# Side-chain changes in a minibinder against a putative pre-16S rRNA nuclease

The only tryptophan in the target, a putative pre-16S rRNA nuclease from the Terrabacteria group, lies in a helix at the site examined here, among aliphatic and charged neighbours. The binder was a helical miniprotein of 91 residues. All structures and binding outcomes were computed, and none was checked by experiment.

Target sequence: MRVLAVDVGSVRTGLAISDELGILASPLPALHRTESIRKDARAIAETADRLKAERIVVGLPVGLDGTEGPAATMAREMAERISRYTRIPVVLHDERWTTVEAAERLREAGLDSRRARRVVDSQAAAVLLESYLETARQITPEDAGAP

Starting binder sequence: MKIKVKSKEEAIKLIKELAKEFNKLKEESFETGDFEELQKVKNLLKELFKEAIKQFKNDEEMRELLKKYLGPNGDVQIQKMLEEIEKEENQ

The predicted pose of the binder on its target:
């Protein structure tokens, strides 16, 4: 299953795509946010269609205690808007740790703070996608939904 | 660095306080592109989680709290911490 991951930011939207088997996550160029969430959502949906994604995963940036603030509200709105422009299923996935994990990866690769900031959005989307794919491999729908 | 807590109540309070600091630093670090302090607080949280698991081994409430803060892969991460603790105790 090819999956597109979306990390919604205030300035840019981070993107990552999996292979057809859903094993590897690769960062894609980020999209610049516009003044219109509707236009942003359409661009994401069109990207998902072009890449033949079978699922879109939108990161839900909750606080460590599970509380939802303005960023989580924006992510939920973006997910809803994307679903209006495509038949591809859109799901939310917890990303409370993805930013710090993405920054750690970039630091280990030797990128300085300026360069890290420019790519951290798409690297966070790749971390988000890896988390989603790992969770999906460990839990079947029956196990996740069973009473 | 070693973190010791006197009680379960103190451990819970400290976890909550560090989690609030992490949330604040995450927002600030994203704006500045400097993740050094965020990483330090992440490391302190990791050590505190390991110490809480060690000191309160069979406390189900502590286990559930840590799963809450670790997120959807919490069970896997707790298992890794238990393995690290065993490895350290065998040295």
């Amino acid at each position: 299953m090819r999956v597109l991951a979306v990390d919604v930011g205030s300035v840019r939207t981070g993107l990552a795509i999996s292979d057809e088997l859903g094993i590897l996550a690769s960062p894609l160029p980020a999209l610049h946010r516009t003044e219109s969430i509707r236009k942003d959502a359409r661009a994401i949906a069109e990207t998902a269609d072009r890449l033949k994604a079978e699922r879109i995963v939108v990161g839900l940036p909750v606080g460590l205690d599970g509380t939802e603030g303005p960023a989580a509200t924006m992510a939920r709105e973006m997910a809803e808007r994307i679903s209006r422009y495509t038949r591809i299923p859109v799901v939310l996935h917890d990303e409370r740790w993805t930013t710090v994990e993405a920054a750690e990866r970039l630091r280990e690769a030797g990128l300085d703070s300026r360069r890290a900031r420019r790519v951290v959005d798409s690297q966070a989307a790749a971390v988000l996608l890896e988390s989603y794919l790992e969770t999906a491999r460990q839990i079947t729908p029956e196990d996740a939904g069973a009473p | 660095m070693k973190i010791k807590v006197k009680s379960k109540e103190e451990a819970i309070k400290l976890i909550k306080e560090l989690a609030k600091e992490f949330n604040k630093l995450k927002e600030e670090s994203f704006e500045t592109g400097d993740f050094e302090e965020l990483q330090k607080v992440k490391n302190l949280l990791k050590e505190l989680f390991k110490e809480a698991i060690k000191q309160f081994k069979n406390d189900e409430e502590m286990r559930e709290l840590l799963k809450k803060y670790l997120g959807p892969n919490g069970d896997v991460q707790i298992q890794k911490m238990l393995e690290e603790i065993e490895k350290e105790e065998n040295q």

Each step changed the incumbent, the best design up to that point, and was compared with it.

## 1. Q39I

Q39I was predicted to improve binding greatly and gave the new incumbent. With glutamine at this position in its second helix, the binder could not be placed reliably on the target. Ile39 lay against target Ala103, Glu104 and Arg107. A nonpolar side chain probably suited the alanine methyl group and the hydrocarbon stems of its charged neighbours.

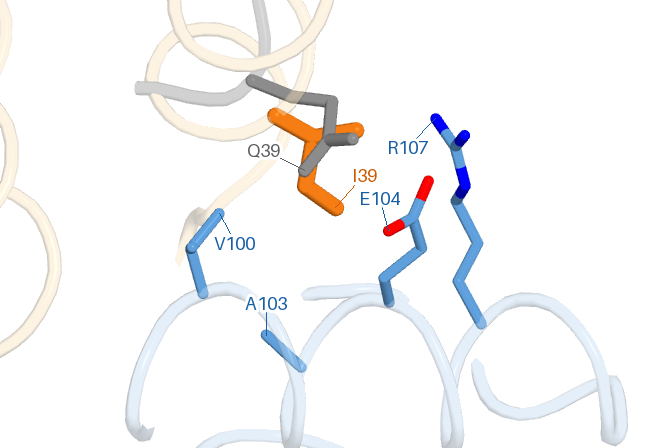
Q39I near target Val100, Ala103, Glu104 and Arg107, with the old side chain gray, the new one orange and target residues blue. Throughout, dashed lines are the polar contacts of just the one model drawn; the description keeps to bonds found in a majority of the models.

## 2. V76N

V76N left predicted binding about the same and was not kept. Val76, in the binder's fourth helix, had only grazed target Glu134, and asparagine found no stable partner, suggesting a peripheral position. Binder Ile39 also lost contact with target Ala103, at no evident cost.

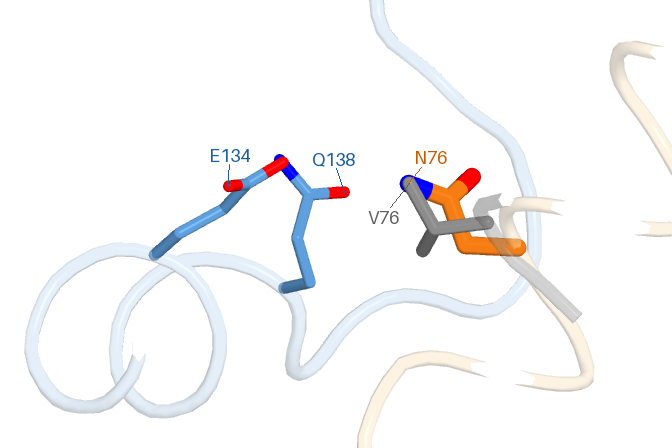
V76N with target Glu134 and Gln138.

## 3. L38Q

With L38Q the modelled interaction got weaker, so leucine stayed. Both side chains, in the binder's second helix, rested on target Val100, but a polar amide was presumably a poorer match for valine. Binder Lys26 moved its hydrogen bond from the backbone of target Arg96 to that of Val62. New hydrogen bonds from the binder's Gly33 backbone to target Ser113 and Arg114 did not compensate.

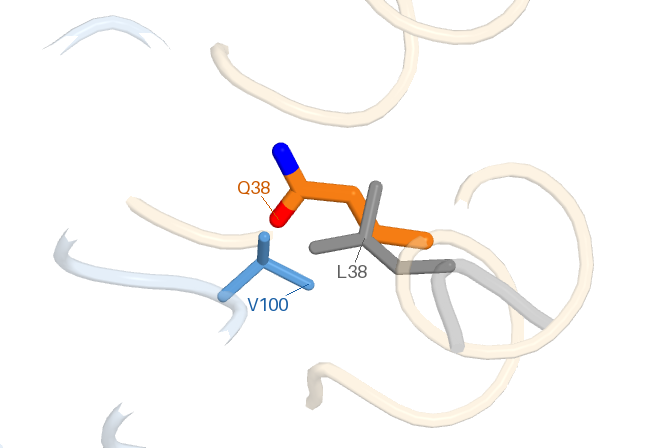
L38Q beside target Val100.

## 4. I39E

I39E ranked far lower and was discarded. Glu39 still met target Glu104 and formed a salt bridge with Arg107, but it lost Ala103, and binder Glu36 lost its own bridge to Arg107. In effect, one ion pair replaced another while nonpolar contact was given up, which may explain the decline. Binder Asn73 gained a hydrogen bond to target Ser131, to no net benefit.

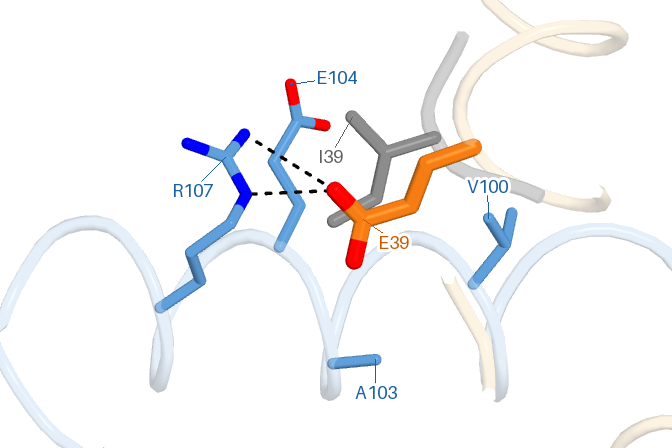
I39E with target Val100, Ala103, Glu104 and Arg107.

## 5. A19V+L38F+Y69F

A19V+L38F+Y69F was predicted to impair binding severely and was dropped. In the incumbent, binder Ala19 had touched target Leu64, and binder Leu38 had met Val100. Tyr69, in the binder's third helix, had lain against target Leu64 and Asp65, with its backbone hydrogen-bonded to Arg96 and Trp97. The variant had no dependable binding position. Added bulk at 19 or 38, or loss of the tyrosine hydroxyl, could have been responsible.

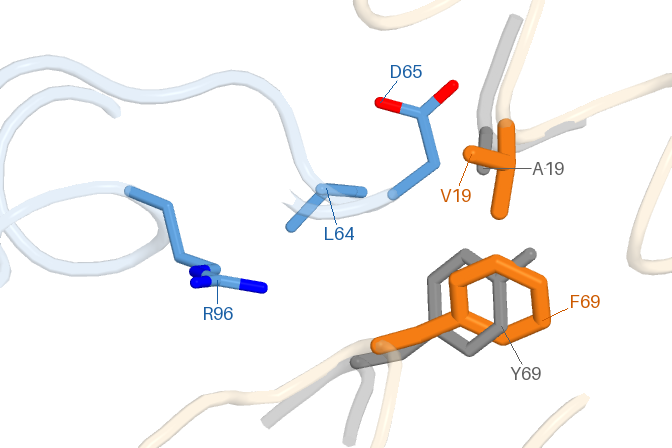
Y69F and A19V near target Leu64, Asp65 and Arg96.

## 6. I39Y

I39Y came out far behind in the prediction, and isoleucine was retained. Tyrosine kept the contacts with target Ala103, Glu104 and Arg107, reached Val100 and hydrogen-bonded to the Ala103 backbone. These contacts did not explain the result, although the ring may have been too large for the helices to sit well together.

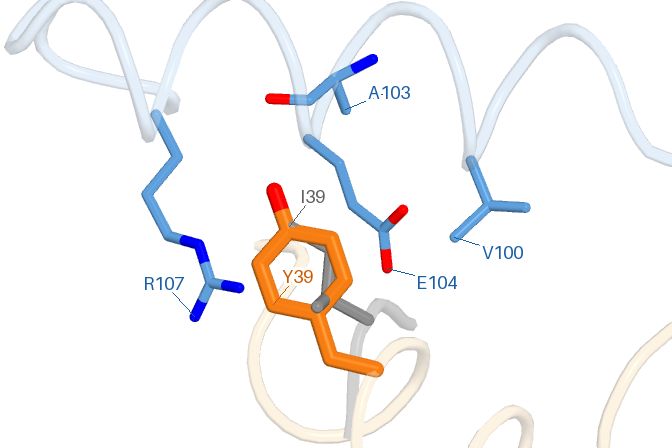
I39Y alongside target Val100, Ala103, Glu104 and Arg107.

## 7. I39N

I39N was predicted to weaken binding sharply and was rejected. Isoleucine had covered target Ala103, Glu104 and Arg107, whereas the asparagine variant, like the starting glutamine design, could not be positioned with confidence. Asparagine is close to isoleucine in size, so polarity was the likelier problem.

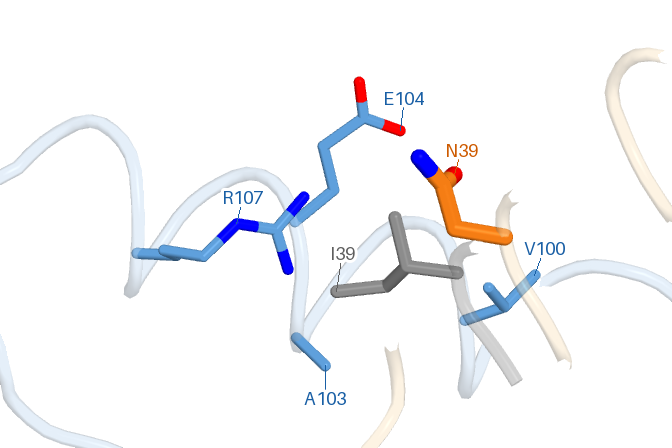
I39N with target Val100, Ala103, Glu104 and Arg107.

## 8. N73Q

N73Q ranked about level with the incumbent, which stayed in place. Asn73, in a binder loop, had brushed target Ser131 and Thr135. The longer glutamine hydrogen-bonded to both, including the Ser131 backbone. Such bonds may bring little when they merely replace bonds to water.

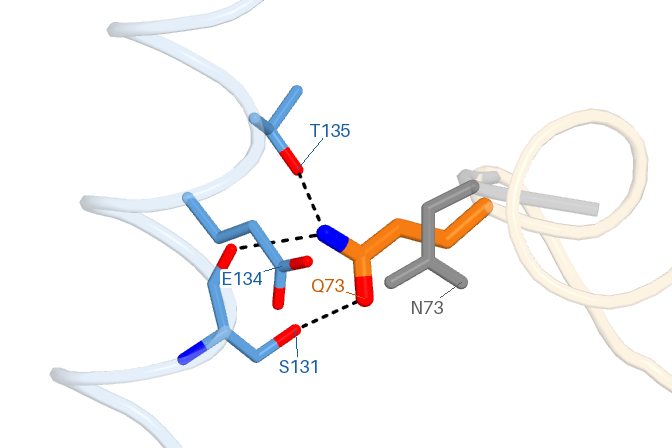
N73Q near target Ser131, Glu134 and Thr135.

## 9. A19D

The modelled interaction got much weaker with A19D, which was not adopted. Ala19, in the binder's first helix, had sat against target Leu64. Aspartate instead put a negative charge near target Asp65. Repulsion probably disturbed this region, since binder Asn23 and Lys26 lost their hydrogen bonds to the backbones of target Leu64 and Arg96, respectively.

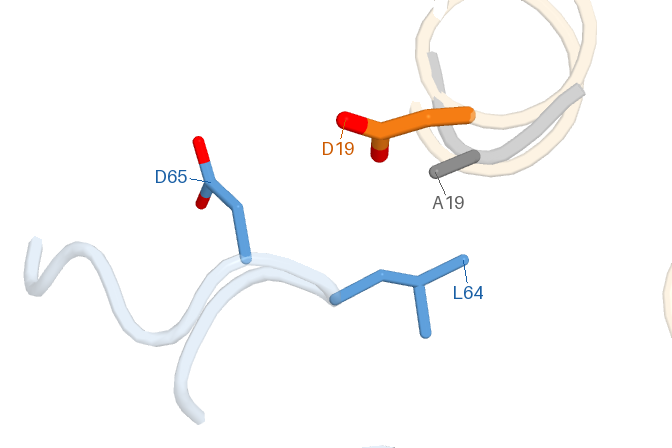
A19D beside target Leu64 and Asp65.

## 10. N23D+N43R+G71A

N23D+N43R+G71A was predicted to strengthen binding and became the incumbent. Binder Asp23, like asparagine, touched target Gly63 and hydrogen-bonded to the Leu64 backbone. In the binder's second helix, Arg43 turned a marginal contact with target Glu104 into a salt bridge, despite approaching the like-charged Arg107. Binder loop residue 71, formerly just touching target Arg96, now also skimmed Asp94 and Trp97.

Elsewhere, binder Glu36 gained packing against target Arg107, and binder Leu70 lost its backbone hydrogen bond to Trp97. The new salt bridge was a plausible source of the gain, but no change was tested alone.

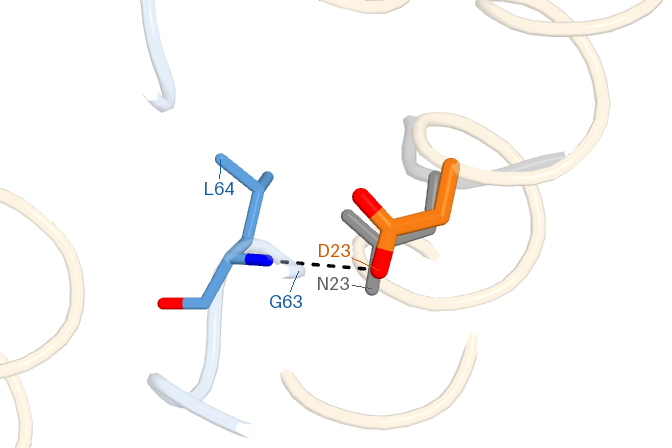
N23D with target Gly63 and Leu64.

## 11. F30L+T32S+K54R

F30L+T32S+K54R came out ahead in the prediction, and all three changes were carried forward. Phe30, in the binder's first helix, had only skirted target Asp121, whereas leucine settled against Thr99 and made a backbone hydrogen bond to Arg117. Binder Ser32 gave up threonine's faint contact with Arg117, and position 54 had no lasting target contact with either residue. The contacts pointed toward a better fit at position 30, without isolating it.

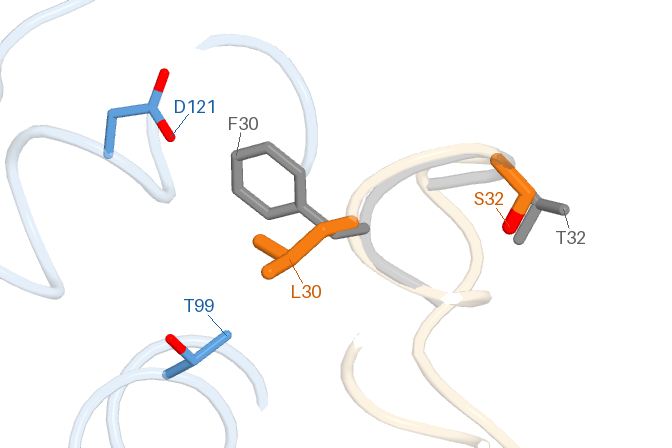
F30L and T32S near target Thr99 and Asp121.

## 12. G33D+K42Y+P72T

G33D+K42Y+P72T ranked much lower and was set aside. Binder Lys42 had lain along target Trp97 and Val100 while forming a salt bridge with Glu104; tyrosine touched all three but could not supply the charge. In the binder's loops, Thr72 lost proline's contacts with target His93 and Asp94, while Asp33 rested on Arg117, which glycine had only brushed along with Ser113. Binder Lys46 also left Trp97. Any of these losses may have contributed.

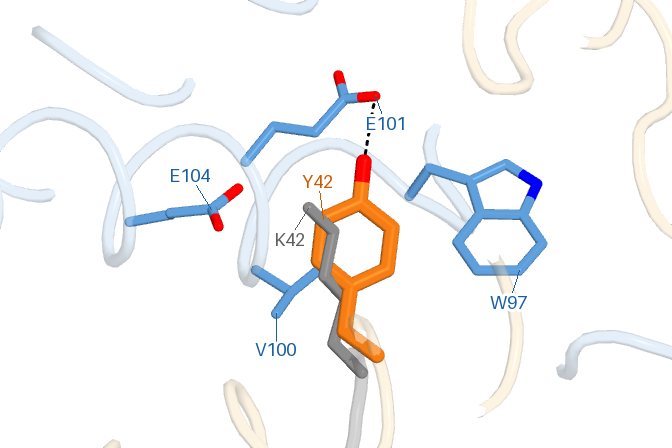
K42Y with target Trp97, Val100, Glu101 and Glu104.

## 13. F22M+F35I+I39V

Predicted binding was greatly impaired by F22M+F35I+I39V, so the incumbent remained. In the binder's first helix, Met22 kept phenylalanine's contacts with target Leu64 and Val100 but lost Trp97. Binder loop residue 35 kept target Ala103 and exchanged Val120 for Arg107, while Val39 still met Ala103 and Glu104.

Binder Lys26 gained contact with target Val100, but Lys46 left Trp97 and Arg43 drew away from both Glu104 and Arg107. Together, the smaller side chains may have underfilled the interface.

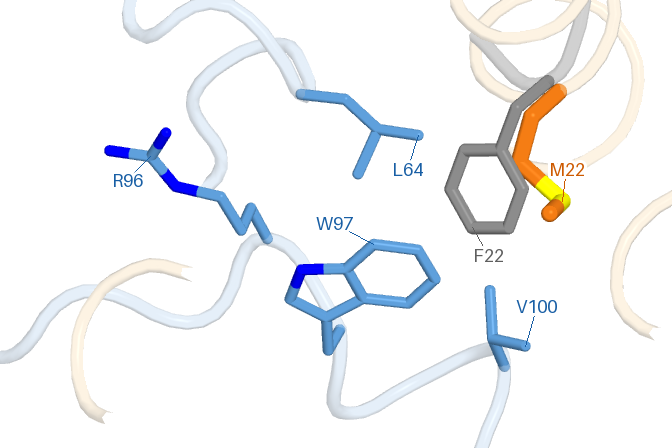
F22M among target Leu64, Arg96, Trp97 and Val100.

## 14. F35L+E36H+N73E

F35L+E36H+N73E fell far behind in the prediction and was not retained. Binder Leu35 reached target Ala103 and Val120, as phenylalanine had, and Glu73 stayed as loosely associated with Ser131, Glu134 and Thr135 as asparagine. His36, in the binder's second helix, still touched target Arg107 but lost the salt bridge, and binder Leu30 came off Thr99. The missing ion pair and the smaller residue at 35 were both possible causes.

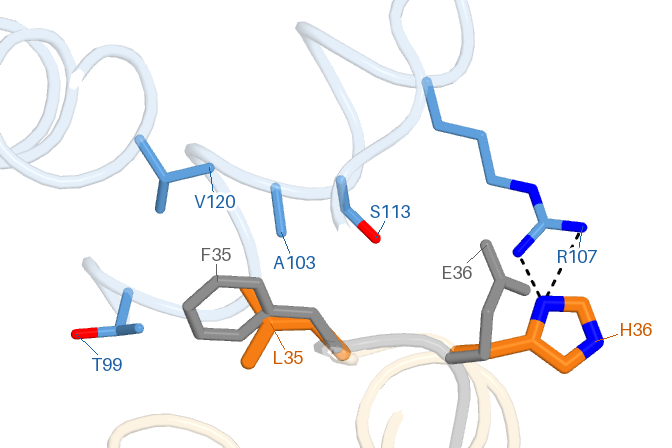
F35L and E36H with target Thr99, Ala103, Arg107, Ser113 and Val120.

## 15. A19S

A19S made little difference to the modelled interaction, and alanine was kept. Serine touched target Leu64 just as alanine had. Taken with the aspartate and valine-containing variants, this suggested that binder position 19 accepted a small, uncharged side chain even if it was polar.

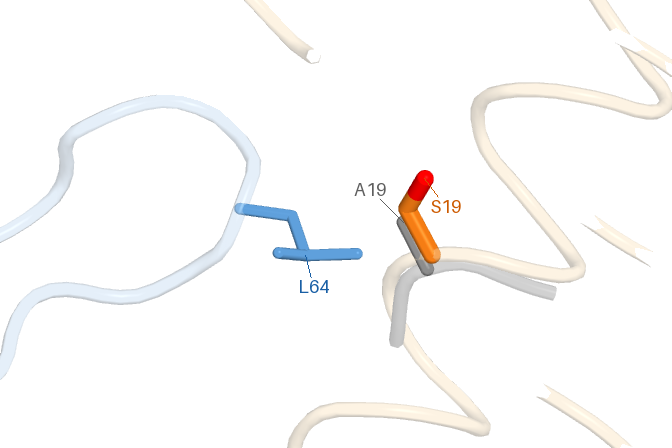
A19S next to target Leu64.

## 16. I39Y+R43K+P72I

I39Y+R43K+P72I was predicted to weaken binding greatly and was rejected. Binder Tyr39 kept target Glu104 but lost Ala103. Arg43 had bridged target Glu104 and Glu108 while lying near Arg107; lysine, despite the same charge, held no consistent contact. Binder Ile72 preserved proline's contacts with target His93 and Asp94 and added Thr135. Tyrosine alone had ranked far lower in step 6 and may have sufficed here, leaving the other changes unresolved.

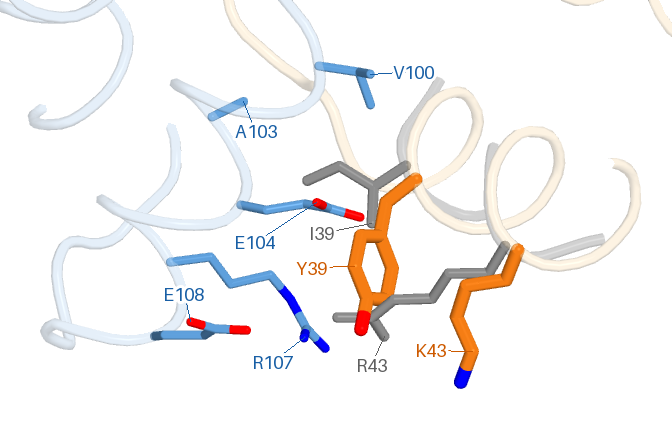
I39Y and R43K near target Val100, Ala103, Glu104, Arg107 and Glu108.

## The final design and what the target favored

The best design came from step 11 and carried Q39I, N23D+N43R+G71A and F30L+T32S+K54R. It ranked far higher than the start, and its interface was predicted with confidence.

Final binder sequence: MKIKVKSKEEAIKLIKELAKEFDKLKEESLESGDFEELIKVKRLLKELFKEAIRQFKNDEEMRELLKKYLAPNGDVQIQKMLEEIEKEENQ

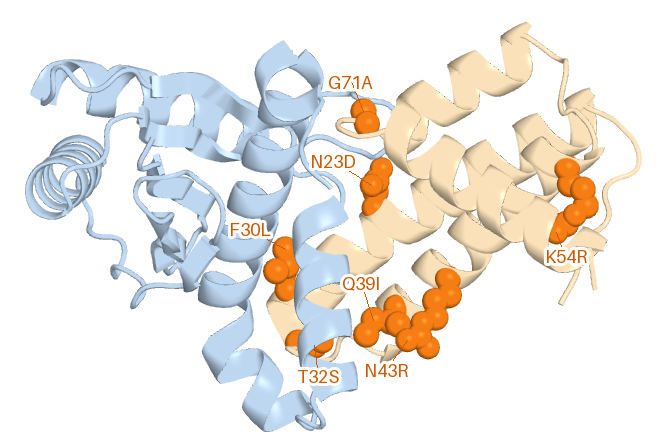
The whole final complex, with the target pale blue, the binder pale orange and side chains that differ from the start as orange spheres.

The predictions favored a nonpolar centre. Single changes supported isoleucine at binder position 39 against target Ala103 and Glu104, leucine at 38 against Val100, and alanine or serine at 19 against Leu64.

Other preferences rested on combined changes or on contacts alone. Binder Phe22, Lys42, Lys46 and Phe49 surrounded target Trp97, while Leu30 covered Thr99, Phe35 met Ala103 and Val120, and Pro72 lay against His93 and Asp94. Complementary charges bordered this centre, with binder Glu36 facing target Arg107, Lys42 facing Glu104, and Arg43 facing Glu104 and Glu108. Hydrogen bonds joined binder Asp23 to target Leu64, Lys26 and Lys68 to Arg96, and Tyr69 to Trp97, each involving backbone atoms.

The predictions disfavored polar, acidic or bulky aromatic residues at binder position 39, glutamine at 38, and a negative charge at 19 near target Asp65. Exchanging one amide for another at 73, or adding one at 76, offered no predicted advantage.